# Shaping a minibinder against a bacterial protein-glutamate methylesterase

The target is a bacterial protein-glutamate methylesterase, possibly a single domain of it, and the binder is a 64-residue minibinder.

Target sequence: MKYELVVIGASLGGLNSLRGVLSALPGTFRLPVAIVQHRSSDADDTLQFLLQKESARPVREVEDKEAIVPGKIYLAPGGYHLLVEEDHFALSTEASVNHAQPSIDLLFKTAAEHFGSRVVGVVLTGTGTDGALGLAEIECGGGVALIESRQTAFAQEMPAAAIEATLHATELKLEEIGPYLVKLDREQEAG

Starting binder sequence: GPPIIPYTTAEWEALTPEEQAEVQANRRVRREAAERVWPRLLDAREAGDGEEAYRLAEEVNRLI

Backbone model:
Amino acid sequence: MKYELVVIGASLGGLNSLRGVLSALPGTFRLPVAIVQHRSSDADDTLQFLLQKESARPVREVEDKEAIVPGKIYLAPGGYHLLVEEDHFALSTEASVNHAQPSIDLLFKTAAEHFGSRVVGVVLTGTGTDGALGLAEIECGGGVALIESRQTAFAQEMPAAAIEATLHATELKLEEIGPYLVKLDREQEAG
Amino acid sequence: GPPIIPYTTAEWEALTPEEQAEVQANRRVRREAAERVWPRLLDAREAGDGEEAYRLAEEVNRLI
């Protein structure tokens, strides 16, 4: 398998960007997708509900130790870090000082640790710098690093930090990201 | 039963039936509010009204 997991991080404006990405993924899209959207610890299933309306694939908030399987979209619940372990997710309440909860960096770093070059990382719109270091780790591990262009990002700080942290990340307008992921998914079929 | 986000199964089962009903009603209110705000956010962006778009984006983030 050339790629095993897509990881996506977003903050302010993230609902718009996430809907744009997910609406472009066809029912045949197989790469599992894990998402951290910055949200409060008391968040309910509203994000899952709204994203499901745009997605041809099942969208579910992650349960601890849930297996990573093809064809699913996984959301970090509010109040927990979403981590990648070998073949499953883990949820953690261990607050690291200075990390958002859920943290984009922790999802990205643990994905890179376990999947190396088989990770595709995507930083979307947001404020703050969460995700920049994690995306750099994905890139350093030989994975694919994608960043929403500041031309389409609602909030530009997060994309800008990701650009500064990476060497060769691909900047894409929002409408280009979904099709790019589809291209990567199809490249696995060429085996 | 299965967890009701953001509650673990144990946390959910510790709630009274009245508390559970209130949680579910609040979920429905948040979903409906987000659906009402979303079109207004898109309209503000199309109109180039950056201050209104920012305010609505923050409101959406509080709801999701």

The site on the target combines hydrophobic side chains, including Leu12, Leu15, Leu47 and Phe154, with an acidic loop carrying Asp42, Asp44 and Asp45. The starting binder meets it mainly through its second and third helices.

All structures and binding outcomes here come from computation, and none was measured. Each step makes one mutation in the incumbent, the best binder so far.

## Step 1: Leucine 41 to phenylalanine

Q: Binder Leu41, in helix 2, only grazes target Phe154. What happens when it becomes phenylalanine?

A: The variant is predicted to bind far more tightly and becomes the incumbent. Phe41 rests against target Phe154, probably because the larger ring bridges a gap that leucine leaves. Elsewhere, binder Arg27 settles against target Asp45, and binder Arg30 gains a salt bridge to target Asp42 and a hydrogen bond to its backbone.

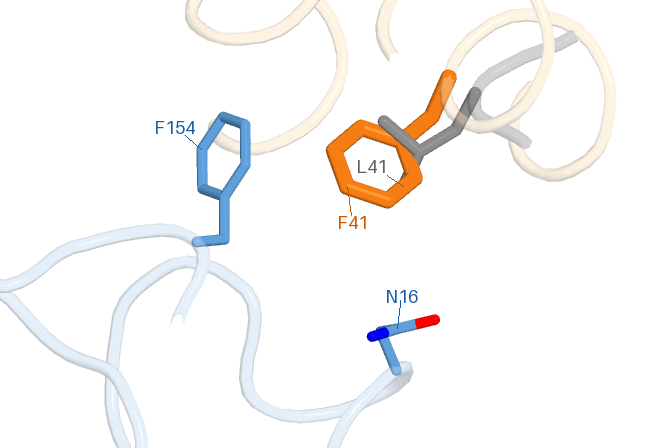
Leucine 41 (gray) to phenylalanine (orange), with target Asn16 and Phe154 in blue. Throughout, dashed lines are the polar contacts of just the one model drawn; some don't hold up in repeat predictions, and the text doesn't count them.

## Step 2: Asparagine 61 to glutamate

Q: In helix 3, binder Asn61 lies against target Leu12. How does an acidic glutamate fare here?

A: It ranks about the same, and the incumbent stays. Glu61 trades the leucine contact for a hydrogen bond to target Ser11, an exchange that may roughly balance.

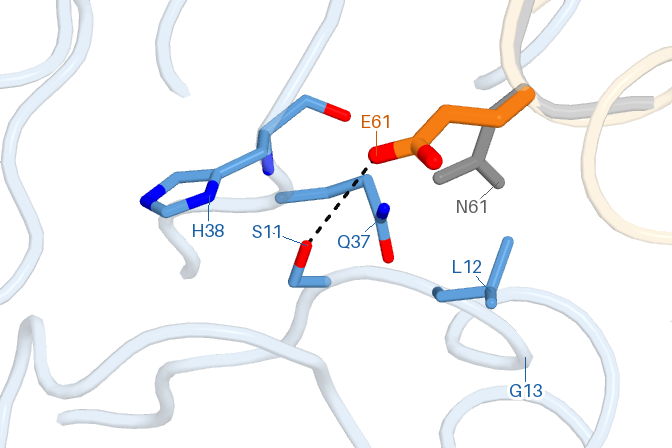
Asparagine 61 to glutamate, near target Ser11, Leu12 and His38.

## Step 3: Arginine 45 to methionine

Q: Binder Arg45, in helix 2, leans on target Phe154 and hydrogen-bonds to the backbone of target Thr152. What does methionine do in its place?

A: The prediction is essentially unchanged, so Arg45 remains. Methionine gives up the hydrogen bond but still meets Phe154, suggesting that the nonpolar part of the side chain does the useful work.

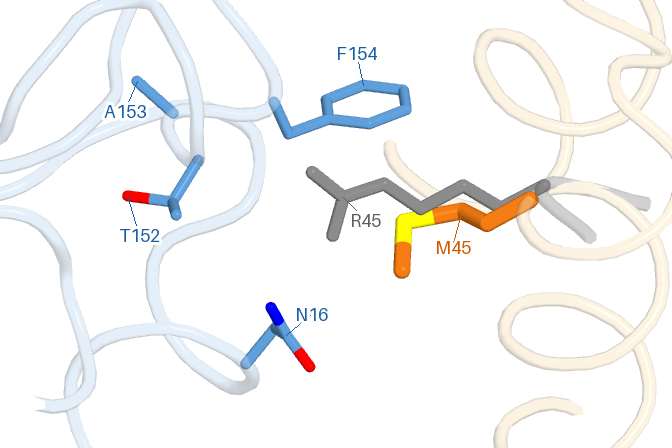
Arginine 45 to methionine, beside target Thr152, Ala153 and Phe154.

## Step 4: Isoleucine 64 to histidine

Q: The binder's C-terminal Ile64 nestles against target Gln37 and Leu47, while its backbone hydrogen-bonds to target Arg39. What follows from a change to histidine?

A: A large predicted loss follows, and the mutation is dropped. The binder cannot be placed reliably, so its new contacts are unknown. A polar, flat ring plausibly suits this partly hydrophobic spot less well than a branched hydrocarbon.

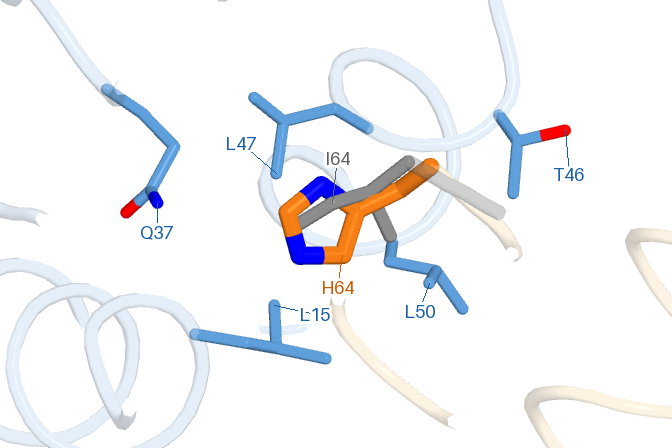
Isoleucine 64 to histidine, with target Leu15, Gln37 and Leu47.

## Step 5: Arginine 30 to leucine

Q: From helix 2, binder Arg30 touches target Asp44 and holds target Asp42 through a salt bridge and a hydrogen bond to its backbone. How does leucine compare?

A: It ranks far worse, so Arg30 stays. Leu30 still touches Asp44, but the polar links are gone. The acidic loop seems to need a positively charged hydrogen-bond donor here.

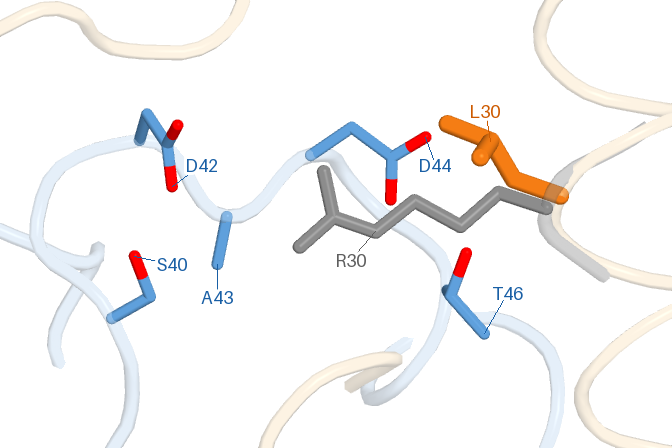
Arginine 30 to leucine, facing target Asp42, Ala43 and Asp44.

## Step 6: Arginine 27 to methionine

Q: One helical turn earlier, binder Arg27 lies along target Asp45 and forms a salt bridge with it. What if it becomes methionine?

A: The variant is predicted to bind more weakly and is set aside. Met27 touches target Asp44 and Asp45, and binder Ile5 picks up target Asp45 and Glu61. Nonpolar contact with acidic residues apparently cannot replace the charge pair.

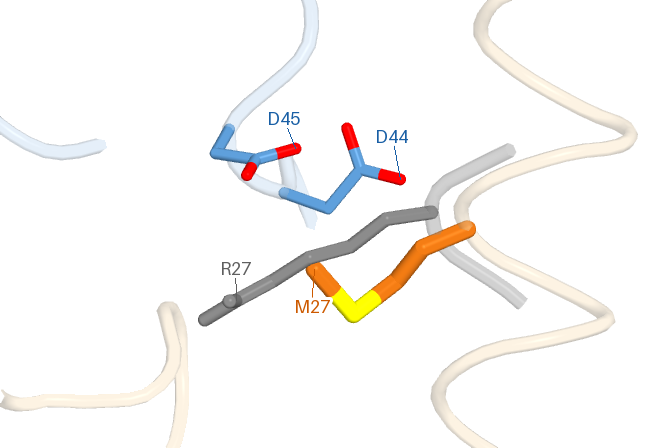
Arginine 27 to methionine, next to target Asp44 and Asp45.

## Step 7: Alanine 34 to proline

Q: Binder Ala34, within helix 2, makes glancing contact with target Thr46 and Leu50. What is the effect of proline?

A: It comes out behind in the prediction, and Ala34 is kept. Pro34 meets both residues more closely, while binder Glu35 pairs with target Arg19 and binder Ile64 reaches target Leu15. However, binder Arg27 and Arg30 lose the contacts gained in step 1. Proline lacks the amide hydrogen that a helix uses, so it may distort this one.

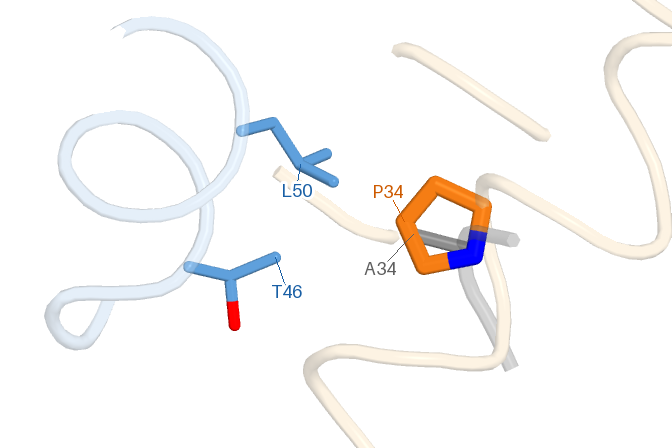
Alanine 34 to proline, with target Thr46 and Leu50.

## Step 8: Isoleucine 5 to arginine

Q: In the binder's N-terminal loop, Ile5 brushes target Ala43 and Asp44. How does arginine perform there?

A: The two rank about level, and Ile5 stays. Arg5 only skims target Ser41 through Asp44, though binder Pro6 now touches Asp44. Simply putting a positive charge near the acidic loop appears insufficient.

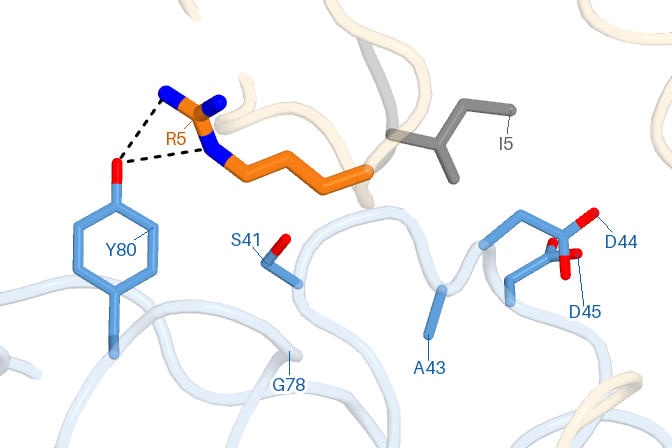
Isoleucine 5 to arginine, near target Ser41, Ala43 and Asp44.

## Step 9: Asparagine 61 to arginine

Q: Binder Asn61 still sits against target Leu12. What happens with arginine at this helix 3 position?

A: The result is a predicted loss, so Asn61 remains. Arg61 exchanges the leucine contact for a hydrogen bond to target Ser11. Glutamate makes the same exchange without penalty, so arginine's charge or greater length is the likelier cause.

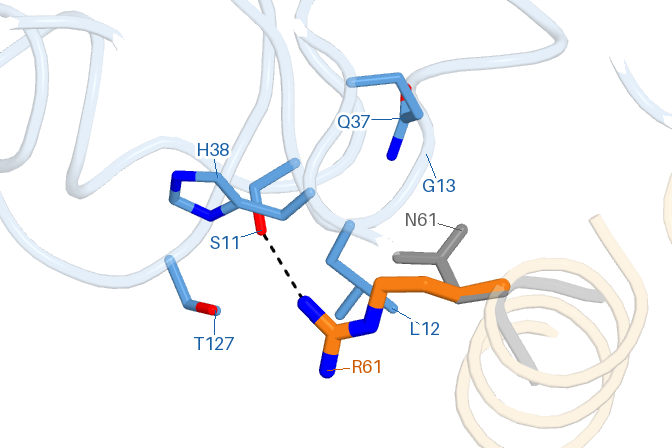
Asparagine 61 to arginine, among target Ser11, Leu12, His38 and Thr127.

## Step 10: Leucine 63 to isoleucine

Q: At the end of helix 3, binder Leu63 has only faint contact with target Asp44 and Thr46. How does its isomer, isoleucine, compare?

A: Predicted binding hardly moves, and the incumbent holds. Ile63 just reaches Thr46, and binder Arg30 loses its salt bridge to target Asp42. A similar hydrophobic side chain seems acceptable here.

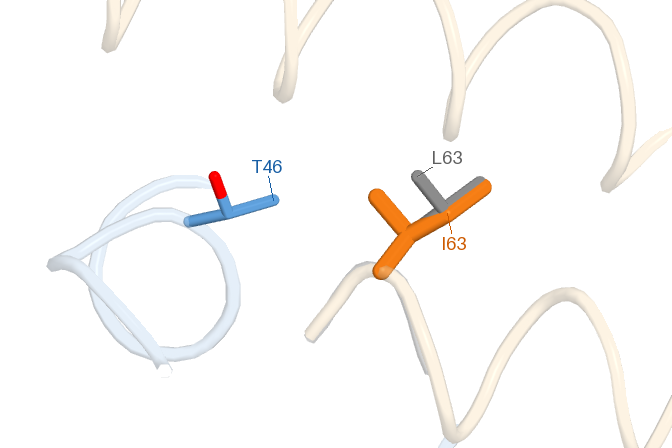
Leucine 63 to isoleucine, beside target Thr46.

## Step 11: Leucine 63 to histidine

Q: What if the same binder Leu63, on the fringe of target Asp44 and Thr46, becomes histidine?

A: This variant ranks worse and is discarded. His63 stays just as marginal, while binder Asn61 loses contact with target Leu12. The direct contacts do not explain the result; perhaps leucine helps hold the end of the helix in position.

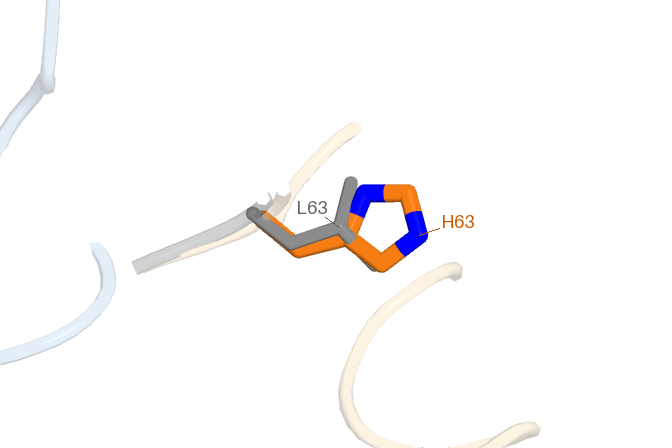
Leucine 63 to histidine, with no target residue near enough to show.

## Step 12: Tryptophan 38 to phenylalanine

Q: Binder Trp38, in helix 2, presses against target Leu15 and Asn16. What does the smaller ring of phenylalanine do?

A: It comes out ahead in the prediction and joins Phe41 in the incumbent. Phe38 keeps both contacts and adds target Arg19, while binder Ile64 gains target Leu15. The compact ring may let the helices seat more snugly.

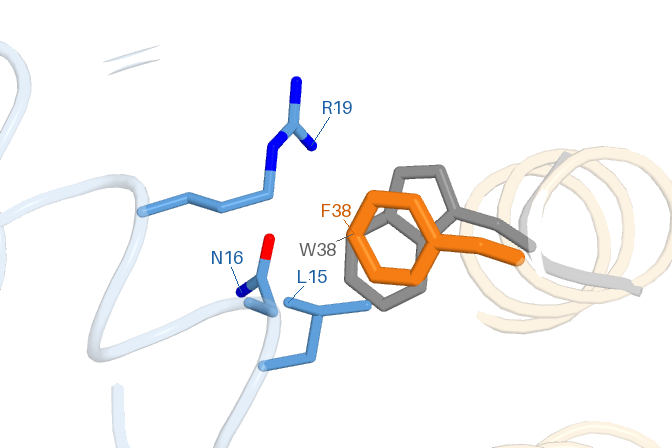
Tryptophan 38 to phenylalanine, with target Leu15, Asn16 and Arg19.

## Step 13: Leucine 63 to proline

Q: In this incumbent, binder Leu63 again only grazes target Asp44 and Thr46. How does proline fare?

A: It is predicted to bind far more weakly, so Leu63 stays. No dependable bound arrangement emerges. Proline may disrupt the end of helix 3 and displace the neighbouring binder Ile64.

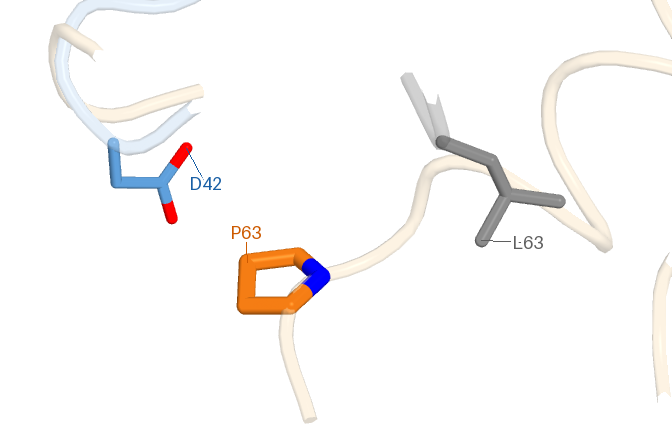
Leucine 63 to proline, overlaid on the earlier design's pose, near target Asp42.

## Step 14: Arginine 31 to histidine

Q: Binder Arg31, in helix 2, forms a salt bridge with target Asp45 and rests on target Thr46 and Phe49. What comes of histidine here?

A: The prediction is roughly a tie, and Arg31 remains. His31 hydrogen-bonds to Asp45 and retains the other contacts, which probably preserves arginine's role. Binder Glu35 shifts from target Leu50 to Phe49, and binder Arg30 loses its salt bridge to target Asp42.

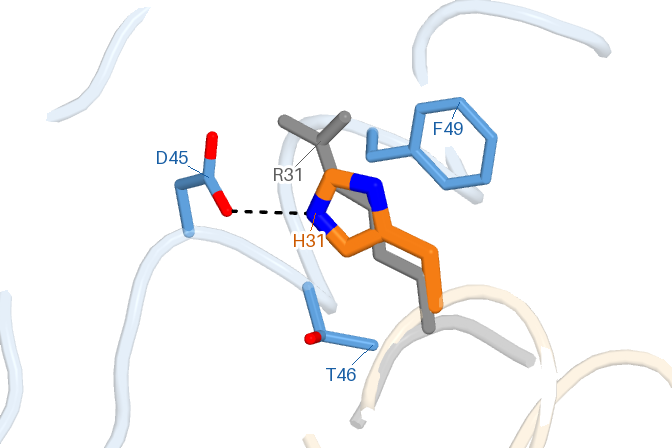
Arginine 31 to histidine, facing target Asp45, Thr46 and Phe49.

## Step 15: Phenylalanine 41 to leucine

Q: Binder Phe41 lies against target Phe154. With Phe38 now a turn away in helix 2, what does a return to leucine do?

A: It ranks worse, so Phe41 is retained. Leu41 does contact target Phe154, but binder Tyr54 no longer does. As in step 1, the aromatic ring appears to complete this hydrophobic cluster better.

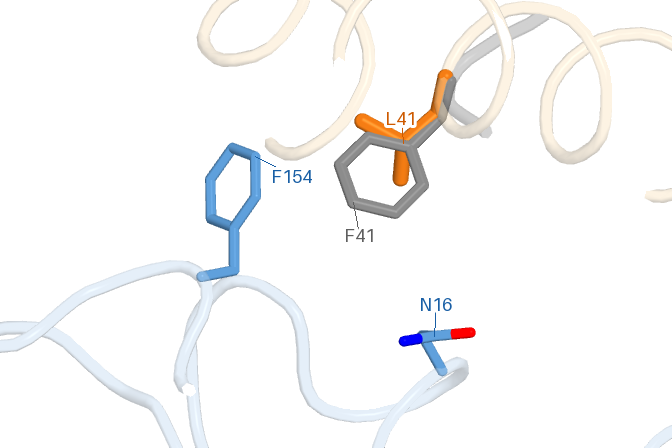
Phenylalanine 41 to leucine, with target Asn16 and Phe154.

## Step 16: Tyrosine 7 to lysine

Q: Binder Tyr7, in the N-terminal loop, has no lasting contact with the target. What happens when it becomes lysine?

A: The mutation brings a predicted gain and enters the incumbent. Lys7 lies along target Tyr80 and hydrogen-bonds to the backbones of target Ser41, Ala43 and Gly78. Its flexible chain likely delivers the amino group to a cluster of carbonyl oxygens, outweighing the lost salt bridge between binder Arg30 and target Asp42.

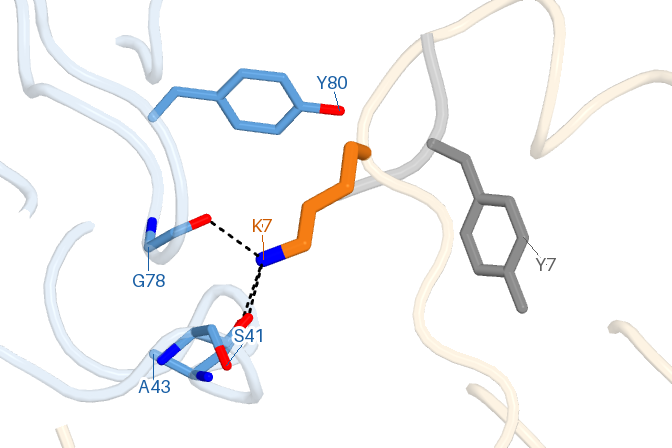
Tyrosine 7 to lysine, among target Ser41, Ala43, Gly78 and Tyr80.

## Step 17: Tyrosine 54 to phenylalanine

Q: In helix 3, binder Tyr54 touches target Leu12 and Phe154. What is the effect of phenylalanine, which lacks the hydroxyl?

A: Predicted binding is much the same, and Tyr54 stays. Phe54 keeps the contact with Leu12 but not Phe154. The hydroxyl seems dispensable.

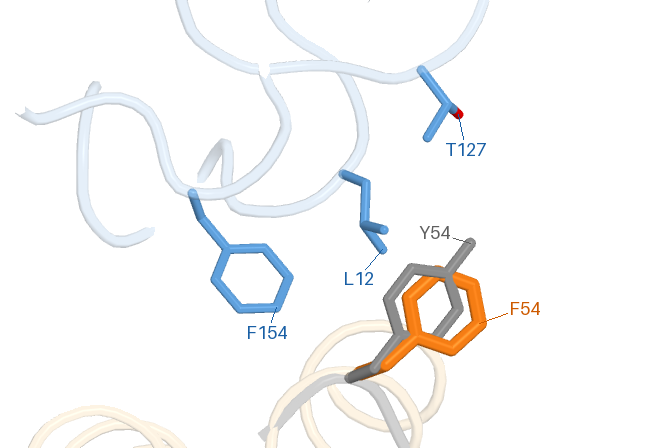
Tyrosine 54 to phenylalanine, near target Leu12, Thr127 and Phe154.

## Step 18: Tyrosine 54 to methionine

Q: What if binder Tyr54, against target Leu12 and Phe154, gives way to a flexible methionine?

A: It comes out about even in the prediction, leaving the incumbent unchanged. Met54 touches both target residues, which suggests that hydrophobic bulk serves here with or without a ring.

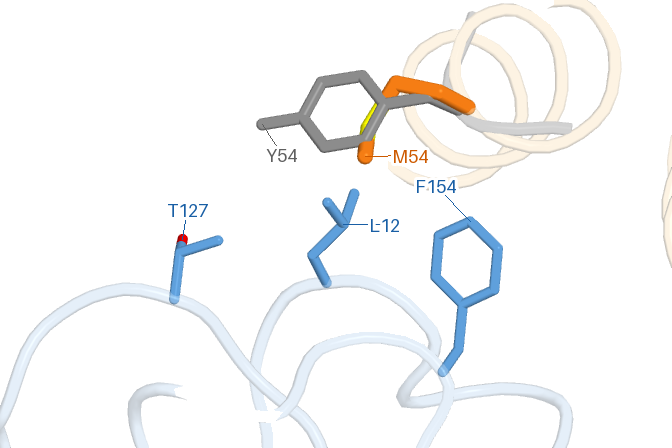
Tyrosine 54 to methionine, with target Leu12, Thr127 and Phe154.

## The best design

The incumbent from step 16 is the best overall. It carries leucine 41 to phenylalanine, tryptophan 38 to phenylalanine and tyrosine 7 to lysine. It is predicted to bind far more tightly than the start, and its interface is modelled with confidence.

Final binder sequence: GPPIIPKTTAEWEALTPEEQAEVQANRRVRREAAERVFPRFLDAREAGDGEEAYRLAEEVNRLI

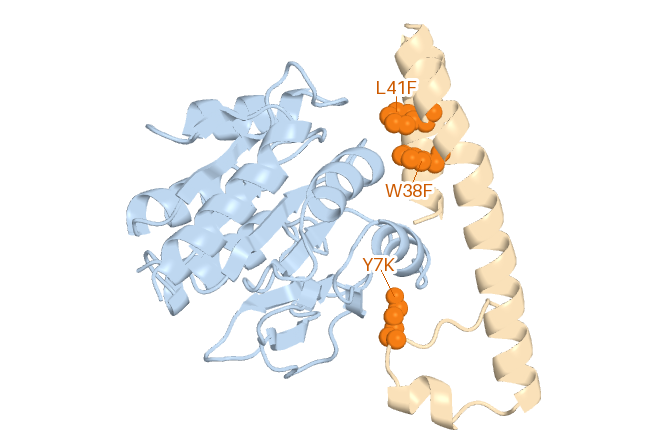
The final complex, with the target in pale blue, the binder in pale orange and the side chains that differ from the start as orange spheres.

## What this target wants from a binder

On the hydrophobic surface, the predictions favor phenylalanine at binder position 41, against target Phe154, and at 38, against target Leu15, Asn16 and Arg19. They also favor keeping binder Ile64 against target Leu15, Gln37 and Leu47, with an aliphatic neighbour at 63. Binder Ala53, Ala57 and Val60 line this surface too, but are untested.

Around the acidic loop, they favor well-placed positive charges: binder Arg27 at target Asp45, binder Arg30 at target Asp44 and the Asp42 backbone, and binder Lys7 among the backbone oxygens beside target Tyr80. The salt bridge to Asp42 itself appears expendable.

Other binder positions allow some freedom, with histidine tolerated at 31, methionine at 45, phenylalanine or methionine at 54, and glutamate at 61. The predictions argue against nonpolar replacements at 27 and 30, arginine at 61, histidine at 63 or 64, and proline at the helical positions 34 and 63.